User: A loop tryptophan stands out at this site on a flavodoxin-like domain-containing protein from Paraburkholderia. I have a 79-residue minibinder for it.

Target: MQDRPRILVVCFSRSGTTQRLADMLAATLPADCETLYEREGPRWRSGTRGYARSIVDVIAHRRANLRPTMHDPSHYDIVVVGTPVWASCASTPVATWLAAHHRQFRHVAFFCSLGGRGSEKAFEQMHASVGLSPLATCAVTGADLRAGREHALVNEFAHKIRHRLATLETIEWTM

Starting binder: QEPPTLLEAIAFALKSKDVALFEKLFAEYERNGGSDEDMDAEMREEFGDEDEDIDADLDEDPDSPMGKRVRALAASLDQ

Predicted starting complex, target first:
Amino acid sequence: MQDRPRILVVCFSRSGTTQRLADMLAATLPADCETLYEREGPRWRSGTRGYARSIVDVIAHRRANLRPTMHDPSHYDIVVVGTPVWASCASTPVATWLAAHHRQFRHVAFFCSLGGRGSEKAFEQMHASVGLSPLATCAVTGADLRAGREHALVNEFAHKIRHRLATLETIEWTM
Amino acid sequence: QEPPTLLEAIAFALKSKDVALFEKLFAEYERNGGSDEDMDAEMREEFGDEDEDIDADLDEDPDSPMGKRVRALAASLDQ
């Protein structure tokens, strides 16, 4: 019972908001953190063309061209996945990564950043893609960020994750 | 009724999930020398003013009155 659970936080961020949430979470749990990068580079998602491309990629269910990741999800007790919400879906890089790696997950949790709506549908999509119910979810809106509530939301989310993992570990030992 | 602007038609094509129509209209916009600034303003108006996320539903009906106007505009580009 002395072993700390191994937690991996994985995210994509276009402008840094989701990355900041992922960094706070990884420091709080604690966890290793993997940021998804596309081979085309950051300009691929920026500007007028990048914005339109992002919408098109969601509509057409396109895959992102991801750089190799550095962490093996199968070495972790839980993978915590963070994404901006793109038209009520996970971002294309996150959707691509989930489709490629979901068979390696033991447990998952999800978080997102969003303007004001679509988190529930995005989490439903992510759930369907991985085939696992998340142990916890956390949505941080633009209003939450303007009000400075993100620290409390991330801390509550981190606490719920650790509580749920501790409960599952206890059950496994008694079975 | 007056045809939609090319920018309005582009936004509608995306909201109705018609990628082929979007690509046709976007190419025409670029061919006409359309500004990136005007396109960025349209995208922010229709899909949210946040850089990180895209805050819109993609649920426009292609058979709506606007959808018919957009298809008519697109058809006129084949002339």
């Amino acid at each position: 019972m002395q072993d700390r659970p191994r937690i991996l936080v994985v995210c994509f961020s276009r402008s840094g908001t989701t990355q900041r949430l992922a960094d706070m979470l990884a420091a709080t749990l604690p966890a290793d953190c993997e940021t998804l990068y596309e081979r085309e580079g950051p300009r691929w998602r920026s500007g007028t063309r990048g914005y339109a491309r992002s919408i098109v990629d969601v509509i057409a269910h396109r895959r992102a061209n991801l750089r190799p990741t550095m962490h093996d999800p199968s070495h972790y007790d839980i993978v915590v996945v963070g994404t901006p919400v793109w038209a009520s879906c996970a971002s294309t890089p996150v959707a691509t990564w989930l489709a490629a790696h979901h068979r390696q997950f033991r447990h998952v949790a999800f978080f997102c950043s969003l303007g004001g709506r679509g988190s529930e549908k995005a989490f439903e999509q992510m759930h369907a893609s991985v085939g696992l119910s998340p142990l916890a979810t956390c949505a941080v809106t633009g209003a939450d960020l303007r009000a400075g509530r993100e620290h409390a939301l991330v801390n509550e989310f981190a606490h719920k994750i650790r509580h749920r993992l501790a409960t599952l570990e206890t059950i496994e030992w008694t079975m | 009724q007056e045809p939609p602007t090319l920018l309005e038609a582009i936004a509608f094509a995306l909201k109705s999930k018609d990628v082929a129509l979007f690509e046709k209209l976007f190419a025409e916009y670029e061919r006409n020398g359309g500004s990136d600034e005007d396109m960025d303003a349209e995208m922010r108006e229709e899909f949210g003013d946040e850089d990180e996320d895209i805050d819109a539903d993609l649920d426009e009906d292609p058979d709506s009155p606007m959808g018919k106007r957009v298809r008519a505009l697109a058809a006129s580009l084949d002339q």

Advisor: That is the target's Trp86, near a helix bearing Tyr51 and Ile55. All structures and binding outcomes here are computed, not measured. Substituted residues are the binder's, and the partners they contact are the target's.

User: Loop residue Ile54 touches Tyr51, Ser54, Ile55 and Trp86, with backbone hydrogen bonds to Val85 and Ala87. Asn32 has no steady partner. How would N32S with I54P change engagement?

Advisor: Predicted engagement weakens, so the starting binder remains the current lead. Proline loses Ser54 and, lacking an amide hydrogen, the Val85 bond. Ser32 finds no partner. Neither substitution can be blamed alone.

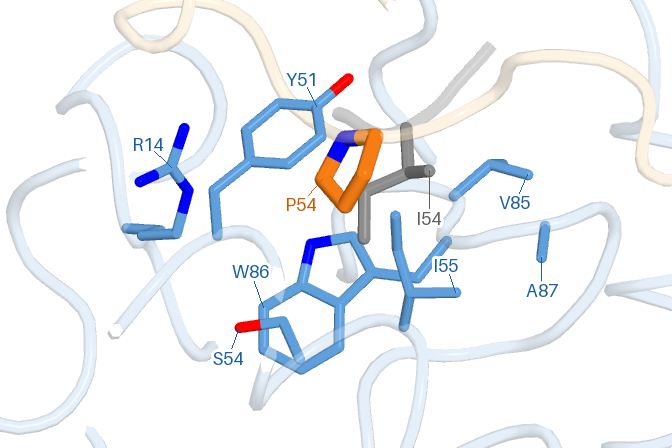
I54P near target Tyr51, Val85 and Trp86, with the old side chain gray, the new orange and target residues blue. Here and below, any dashes link polar atoms that lie close in one sampled model; some don't hold up in repeat predictions, and the text doesn't count them.

User: Phe22, in helix 2, rests against Ala52 and Val56. Characterise F22Y combined with I54P.

Advisor: Favourable: modelled binding improves, making this the current lead. Tyr22 keeps only Val56, while Pro54 meets Tyr51, Ile55 and Trp86 and bonds to Ala87. Proline may stiffen the loop, but contacts don't explain why this pairing fares differently.

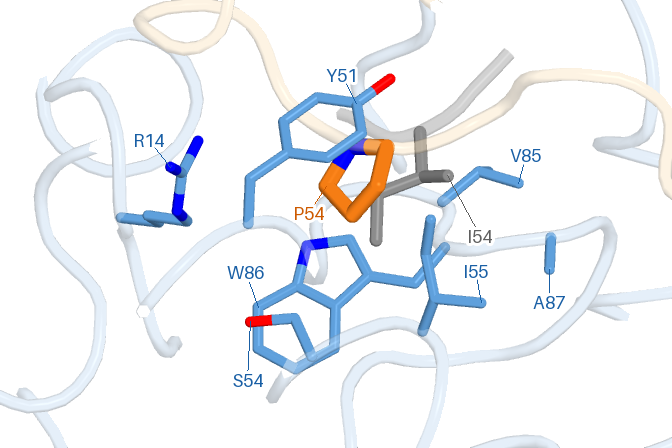
I54P among target Tyr51, Ile55, Trp86 and Ala87.

User: Asp53, in the loop, now hydrogen-bonds to Ser15 and Trp86 and lies against Pro84 and Trp86. Explain what D53E does.

Advisor: It greatly impairs predicted binding. Glutamate keeps the hydrogen bonds and adds a salt bridge to Arg14, but no longer nestles against Trp86. The longer side chain probably fits poorly.

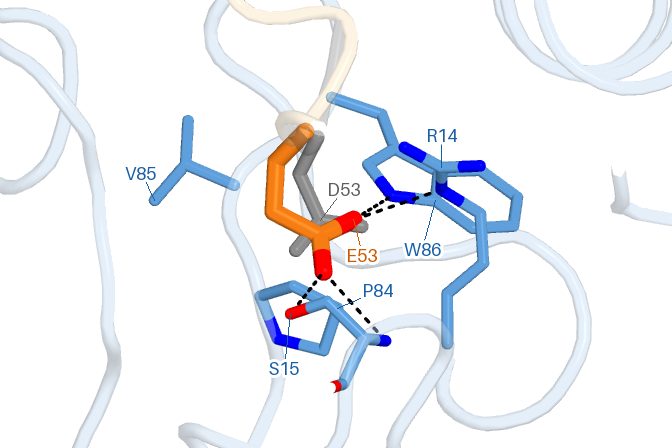
D53E beside target Arg14, Ser15 and Trp86.

User: Met39, in helix 3, only grazes Thr48. Is M39F enhancing, neutral or detrimental?

Advisor: Enhancing, by prediction, and it becomes the current lead. Phe39 settles against Thr48 and Arg49, and the binder's Val19 gains Ala60. The broad ring likely covers this surface better.

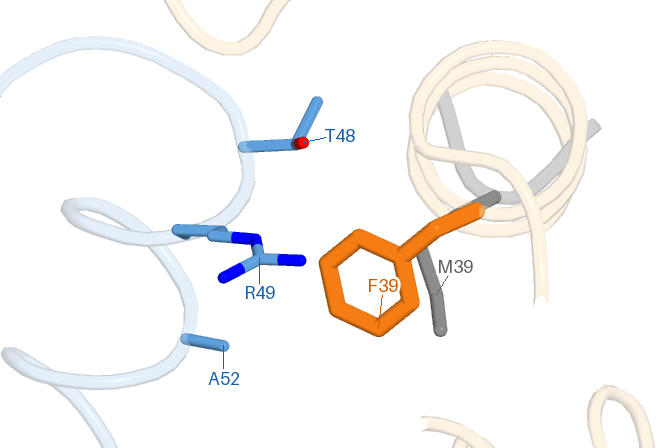
M39F beside target Thr48 and Arg49.

User: Glu52's backbone bonds to Arg14, and Asp53 holds Ser15, Pro84 and Trp86. How would E52G with D53E change engagement?

Advisor: Computed engagement weakens sharply. Gly52 keeps the backbone bond, but Glu53 again loses the snug fit against Trp86. A flexible neighbour apparently cannot rescue it.

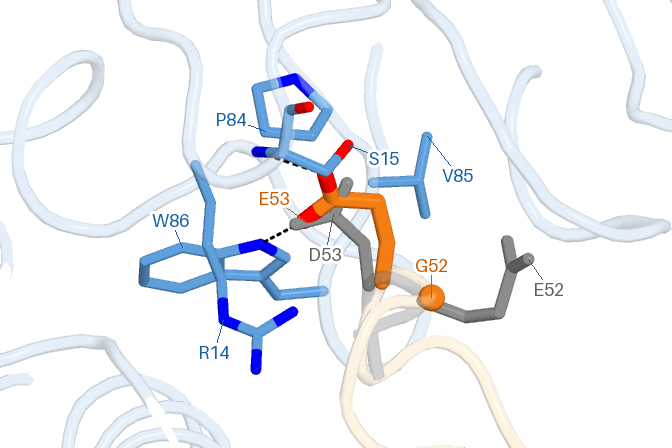
D53E and E52G near target Arg14, Ser15 and Trp86.

User: Glu30, in helix 2, forms a salt bridge with Arg49, and loop residue Asp49 brushes Tyr51. Characterise E30S with D49E.

Advisor: Very unfavourable in the prediction. Ser30 loses the bridge, Glu49 still only brushes Tyr51, and the binder's Asp57 lets go of Arg117. Lost charge pairing is a plausible cause.

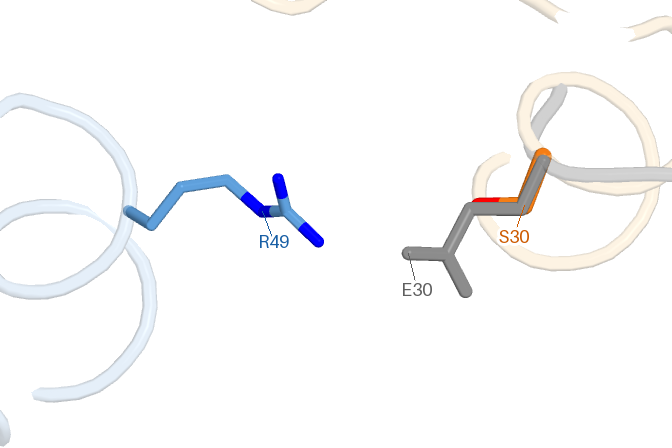
E30S opposite target Arg49.

User: Phe47, in helix 3, leans on Tyr51 and Ile55. What does F47M do?

Advisor: It severely impairs modelled binding. Methionine keeps Tyr51 and adds a backbone hydrogen bond to it, but loses Ile55. Bridging both probably takes a broad, nonpolar ring.

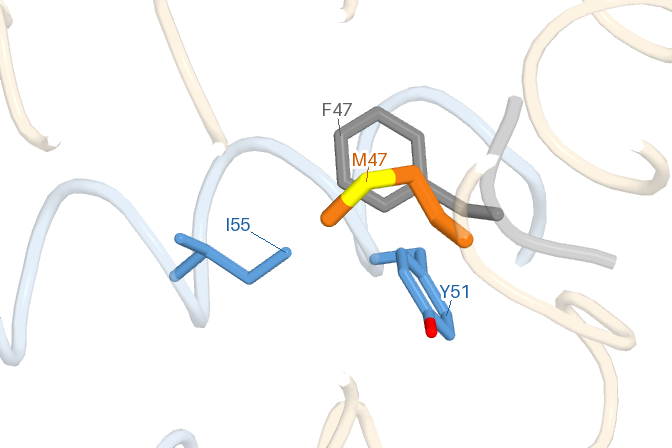
F47M beside target Tyr51 and Ile55.

User: Pro54 touches Tyr51, Ile55 and Trp86 and bonds to Ala87. Classify the reversion P54I.

Advisor: Detrimental to predicted affinity. Isoleucine regains Ser54 and the Val85 bond, yet the binder's Phe39 and Asp40 lose contacts with Thr48. This isolates a benefit of proline in the current lead, perhaps from a loop shape that seats helix 3 better.

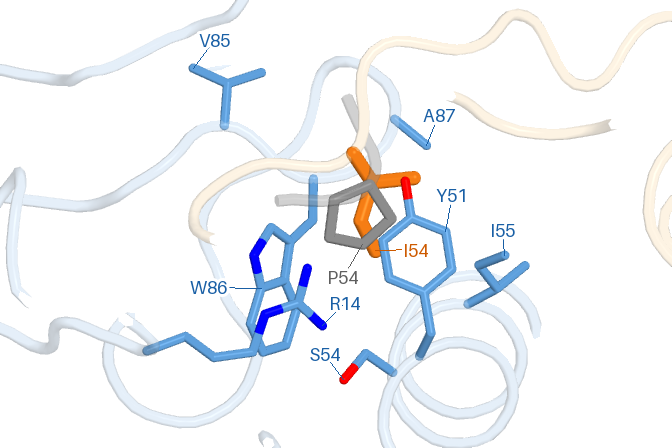
P54I among target Tyr51, Ser54, Val85 and Trp86.

User: Phe26, in helix 2, skims Arg49. Loop residue Asp55 touches Val85 and bonds to the backbone of Gly115 and Gly116. How would F26M with D55N change engagement?

Advisor: Predicted engagement strengthens, giving a new current lead. Met26 still skims Arg49, while Asn55 keeps Val85 and bonds to the backbone of Ala87, Ser88, Gly115 and Arg117. Its amide both donates and accepts hydrogen bonds, which may suit these loops, though F26M could contribute.

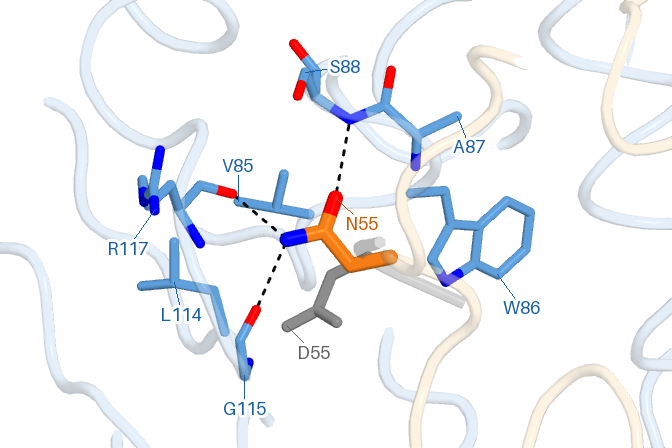
D55N near target Ala87, Ser88, Gly115 and Arg117.

User: Phe39 covers Thr48 and Arg49, and Asn55 holds that backbone network. Characterise F39I with N55G.

Advisor: Strongly unfavourable: computed binding suffers. Ile39 hardly reaches Thr48, and Gly55 has only glancing contacts with Tyr51, Ile55 and Ala87. Losing either the ring or the network could be responsible.

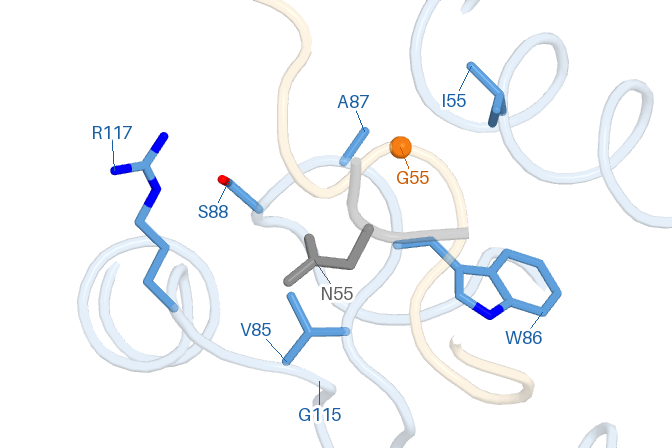
N55G near target Val85, Ala87, Ser88 and Gly115.

User: Val19, in helix 2, meets Val56, Ile59 and Ala60, while Glu30 pairs with Arg49. Explain what V19L with E30Q does.

Advisor: It greatly impairs expected binding. Leu19 keeps the same partners, but neutral Gln30 loses Arg49, and the binder's Leu14 loses Ala52. The missing charge is again suspect, although leucine's bulk may also matter.

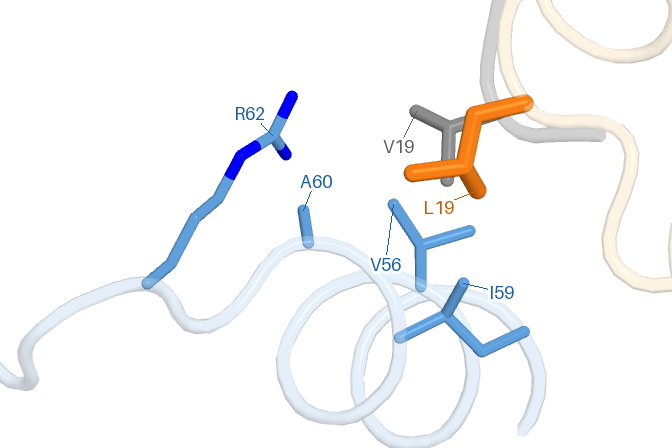
V19L against target Val56, Ile59 and Ala60.

User: Leu14, in helix 1, touches Ala52, and Glu23, in helix 2, forms a salt bridge with Arg62. Classify L14Q with E23K.

Advisor: Highly detrimental by prediction, and the binder's placement is too uncertain to assign contacts. Lysine might repel Arg62, and glutamine might disturb nonpolar packing.

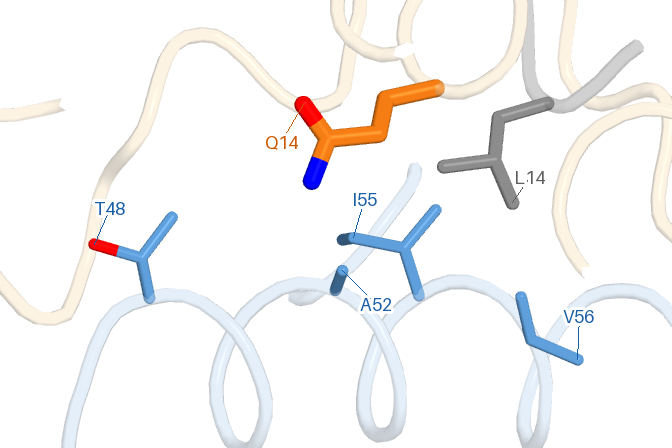
L14Q near target Ala52, Ile55 and Val56.

User: Loop residue Glu50 touches Gly47, Thr48 and Tyr51, and its backbone bonds to Arg14. Pro54 sits against Tyr51, Ile55 and Trp86. How would E50V with P54V change engagement?

Advisor: Modelled engagement weakens. Val50 loses Gly47, Val54 moves over to Pro84 and Leu114, and the binder's Asp53 releases Trp86. The loop seems to slip, possibly for want of proline's rigidity.

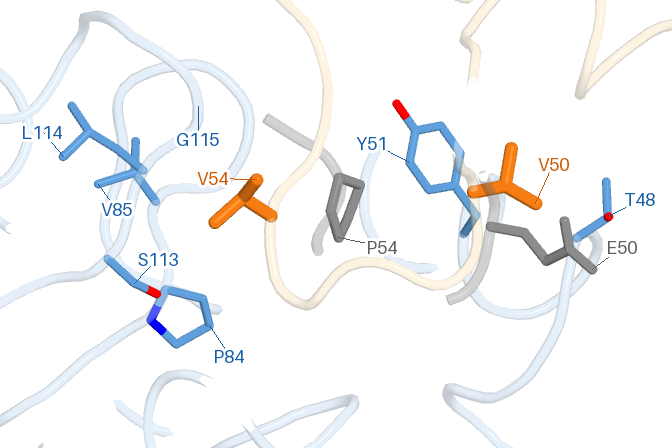
P54V and E50V near target Tyr51, Pro84 and Leu114, with the old binder laid onto the new pose.

User: Phe47 spans Tyr51 and Ile55. Characterise F47H.

Advisor: Very unfavourable for predicted binding. Like methionine, histidine keeps Tyr51 but loses Ile55. Its ring is probably too small and polar.

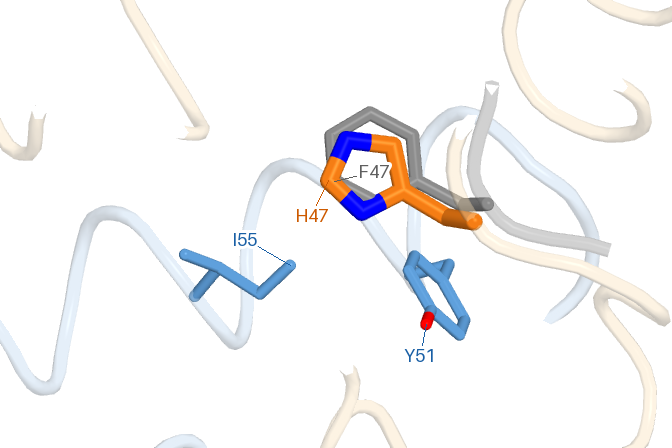
F47H beside target Tyr51 and Ile55.

User: Asp40, in helix 3, touches and hydrogen-bonds to Thr48. What does D40W do?

Advisor: It sharply impairs computed binding. Tryptophan reaches Gly47, Thr48 and Tyr51 but forfeits the hydrogen bond, and the binder's Asp36 and Phe39 lose Arg49. Its bulk likely displaces the helix.

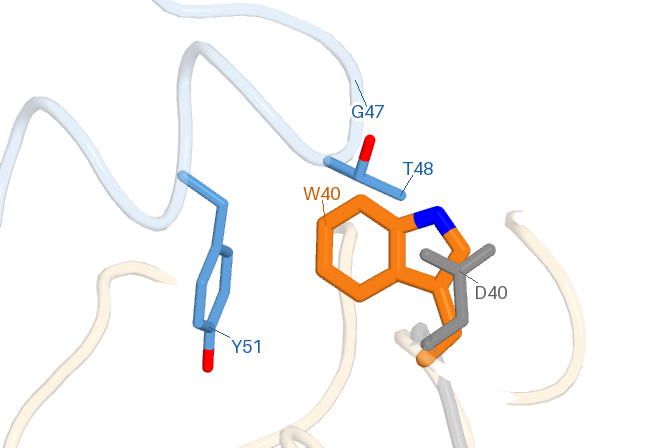
D40W near target Gly47, Thr48 and Tyr51, with the old binder laid onto the new pose.

User: Glu50 contacts Arg14, Gly47, Thr48 and Tyr51, and Asn55 bonds to Ala87, Ser88, Gly115 and Arg117. Classify E50Q with N55I.

Advisor: Detrimental to predicted affinity. Gln50 loses Gly47 but gains a hydrogen bond to Thr48. The new isoleucine bonds through its backbone to Val85 and Ala87 and meets Tyr51, Ser54, Ile55 and Trp86, as the binder's original Ile54 did. The loop apparently shifts register, giving up asparagine's network.

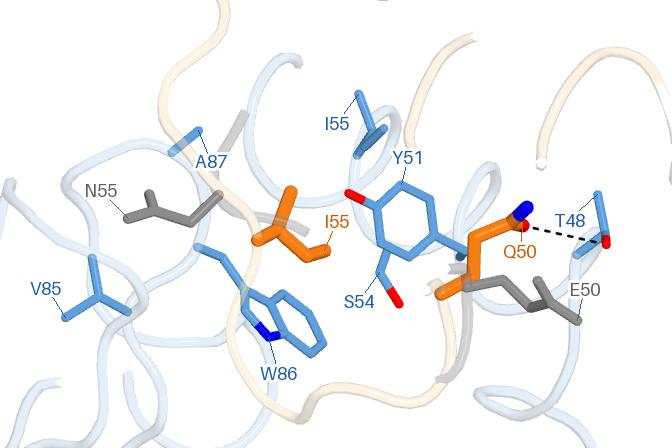
N55I and E50Q near target Thr48, Tyr51 and Trp86.

User: Which design is best overall, and what does this target want?

Advisor: The best carries F22Y, F26M, M39F, I54P and D55N. It has a confidently modelled interface and is predicted to bind far better than the starting binder.

Sequence: QEPPTLLEAIAFALKSKDVALYEKLMAEYERNGGSDEDFDAEMREEFGDEDEDPNADLDEDPDSPMGKRVRALAASLDQ

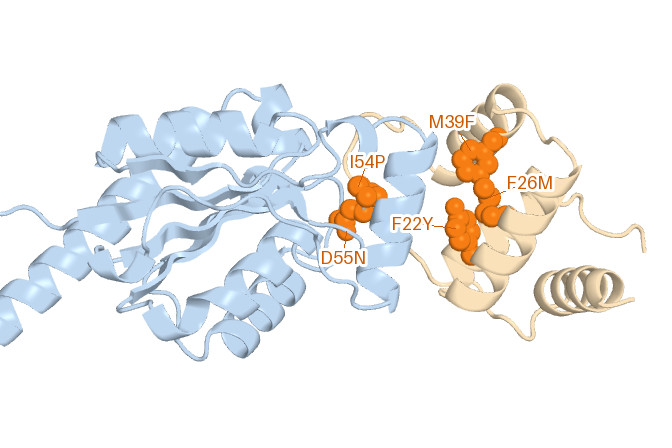
The whole final complex, with the target pale blue, the binder pale orange and side chains that differ from the start as orange spheres.

Along the target's helix, the predictions favour binder phenylalanines at 47, spanning Tyr51 and Ile55, and at 39, covering Thr48 and Arg49. Around the target's Trp86, they favour a short aspartate at binder position 53, proline at 54 and, less certainly, asparagine at 55 to bond with the target's backbone. Binder Asp40 suits Thr48.

Paired substitutions more tentatively support keeping binder Glu30 and Glu23 opposite Arg49 and Arg62, and nonpolar Leu14 and Val19 against the helix. The predictions argue against lengthening binder residue 53, putting methionine or histidine at 47, or crowding 40 with tryptophan, even when new contacts appear.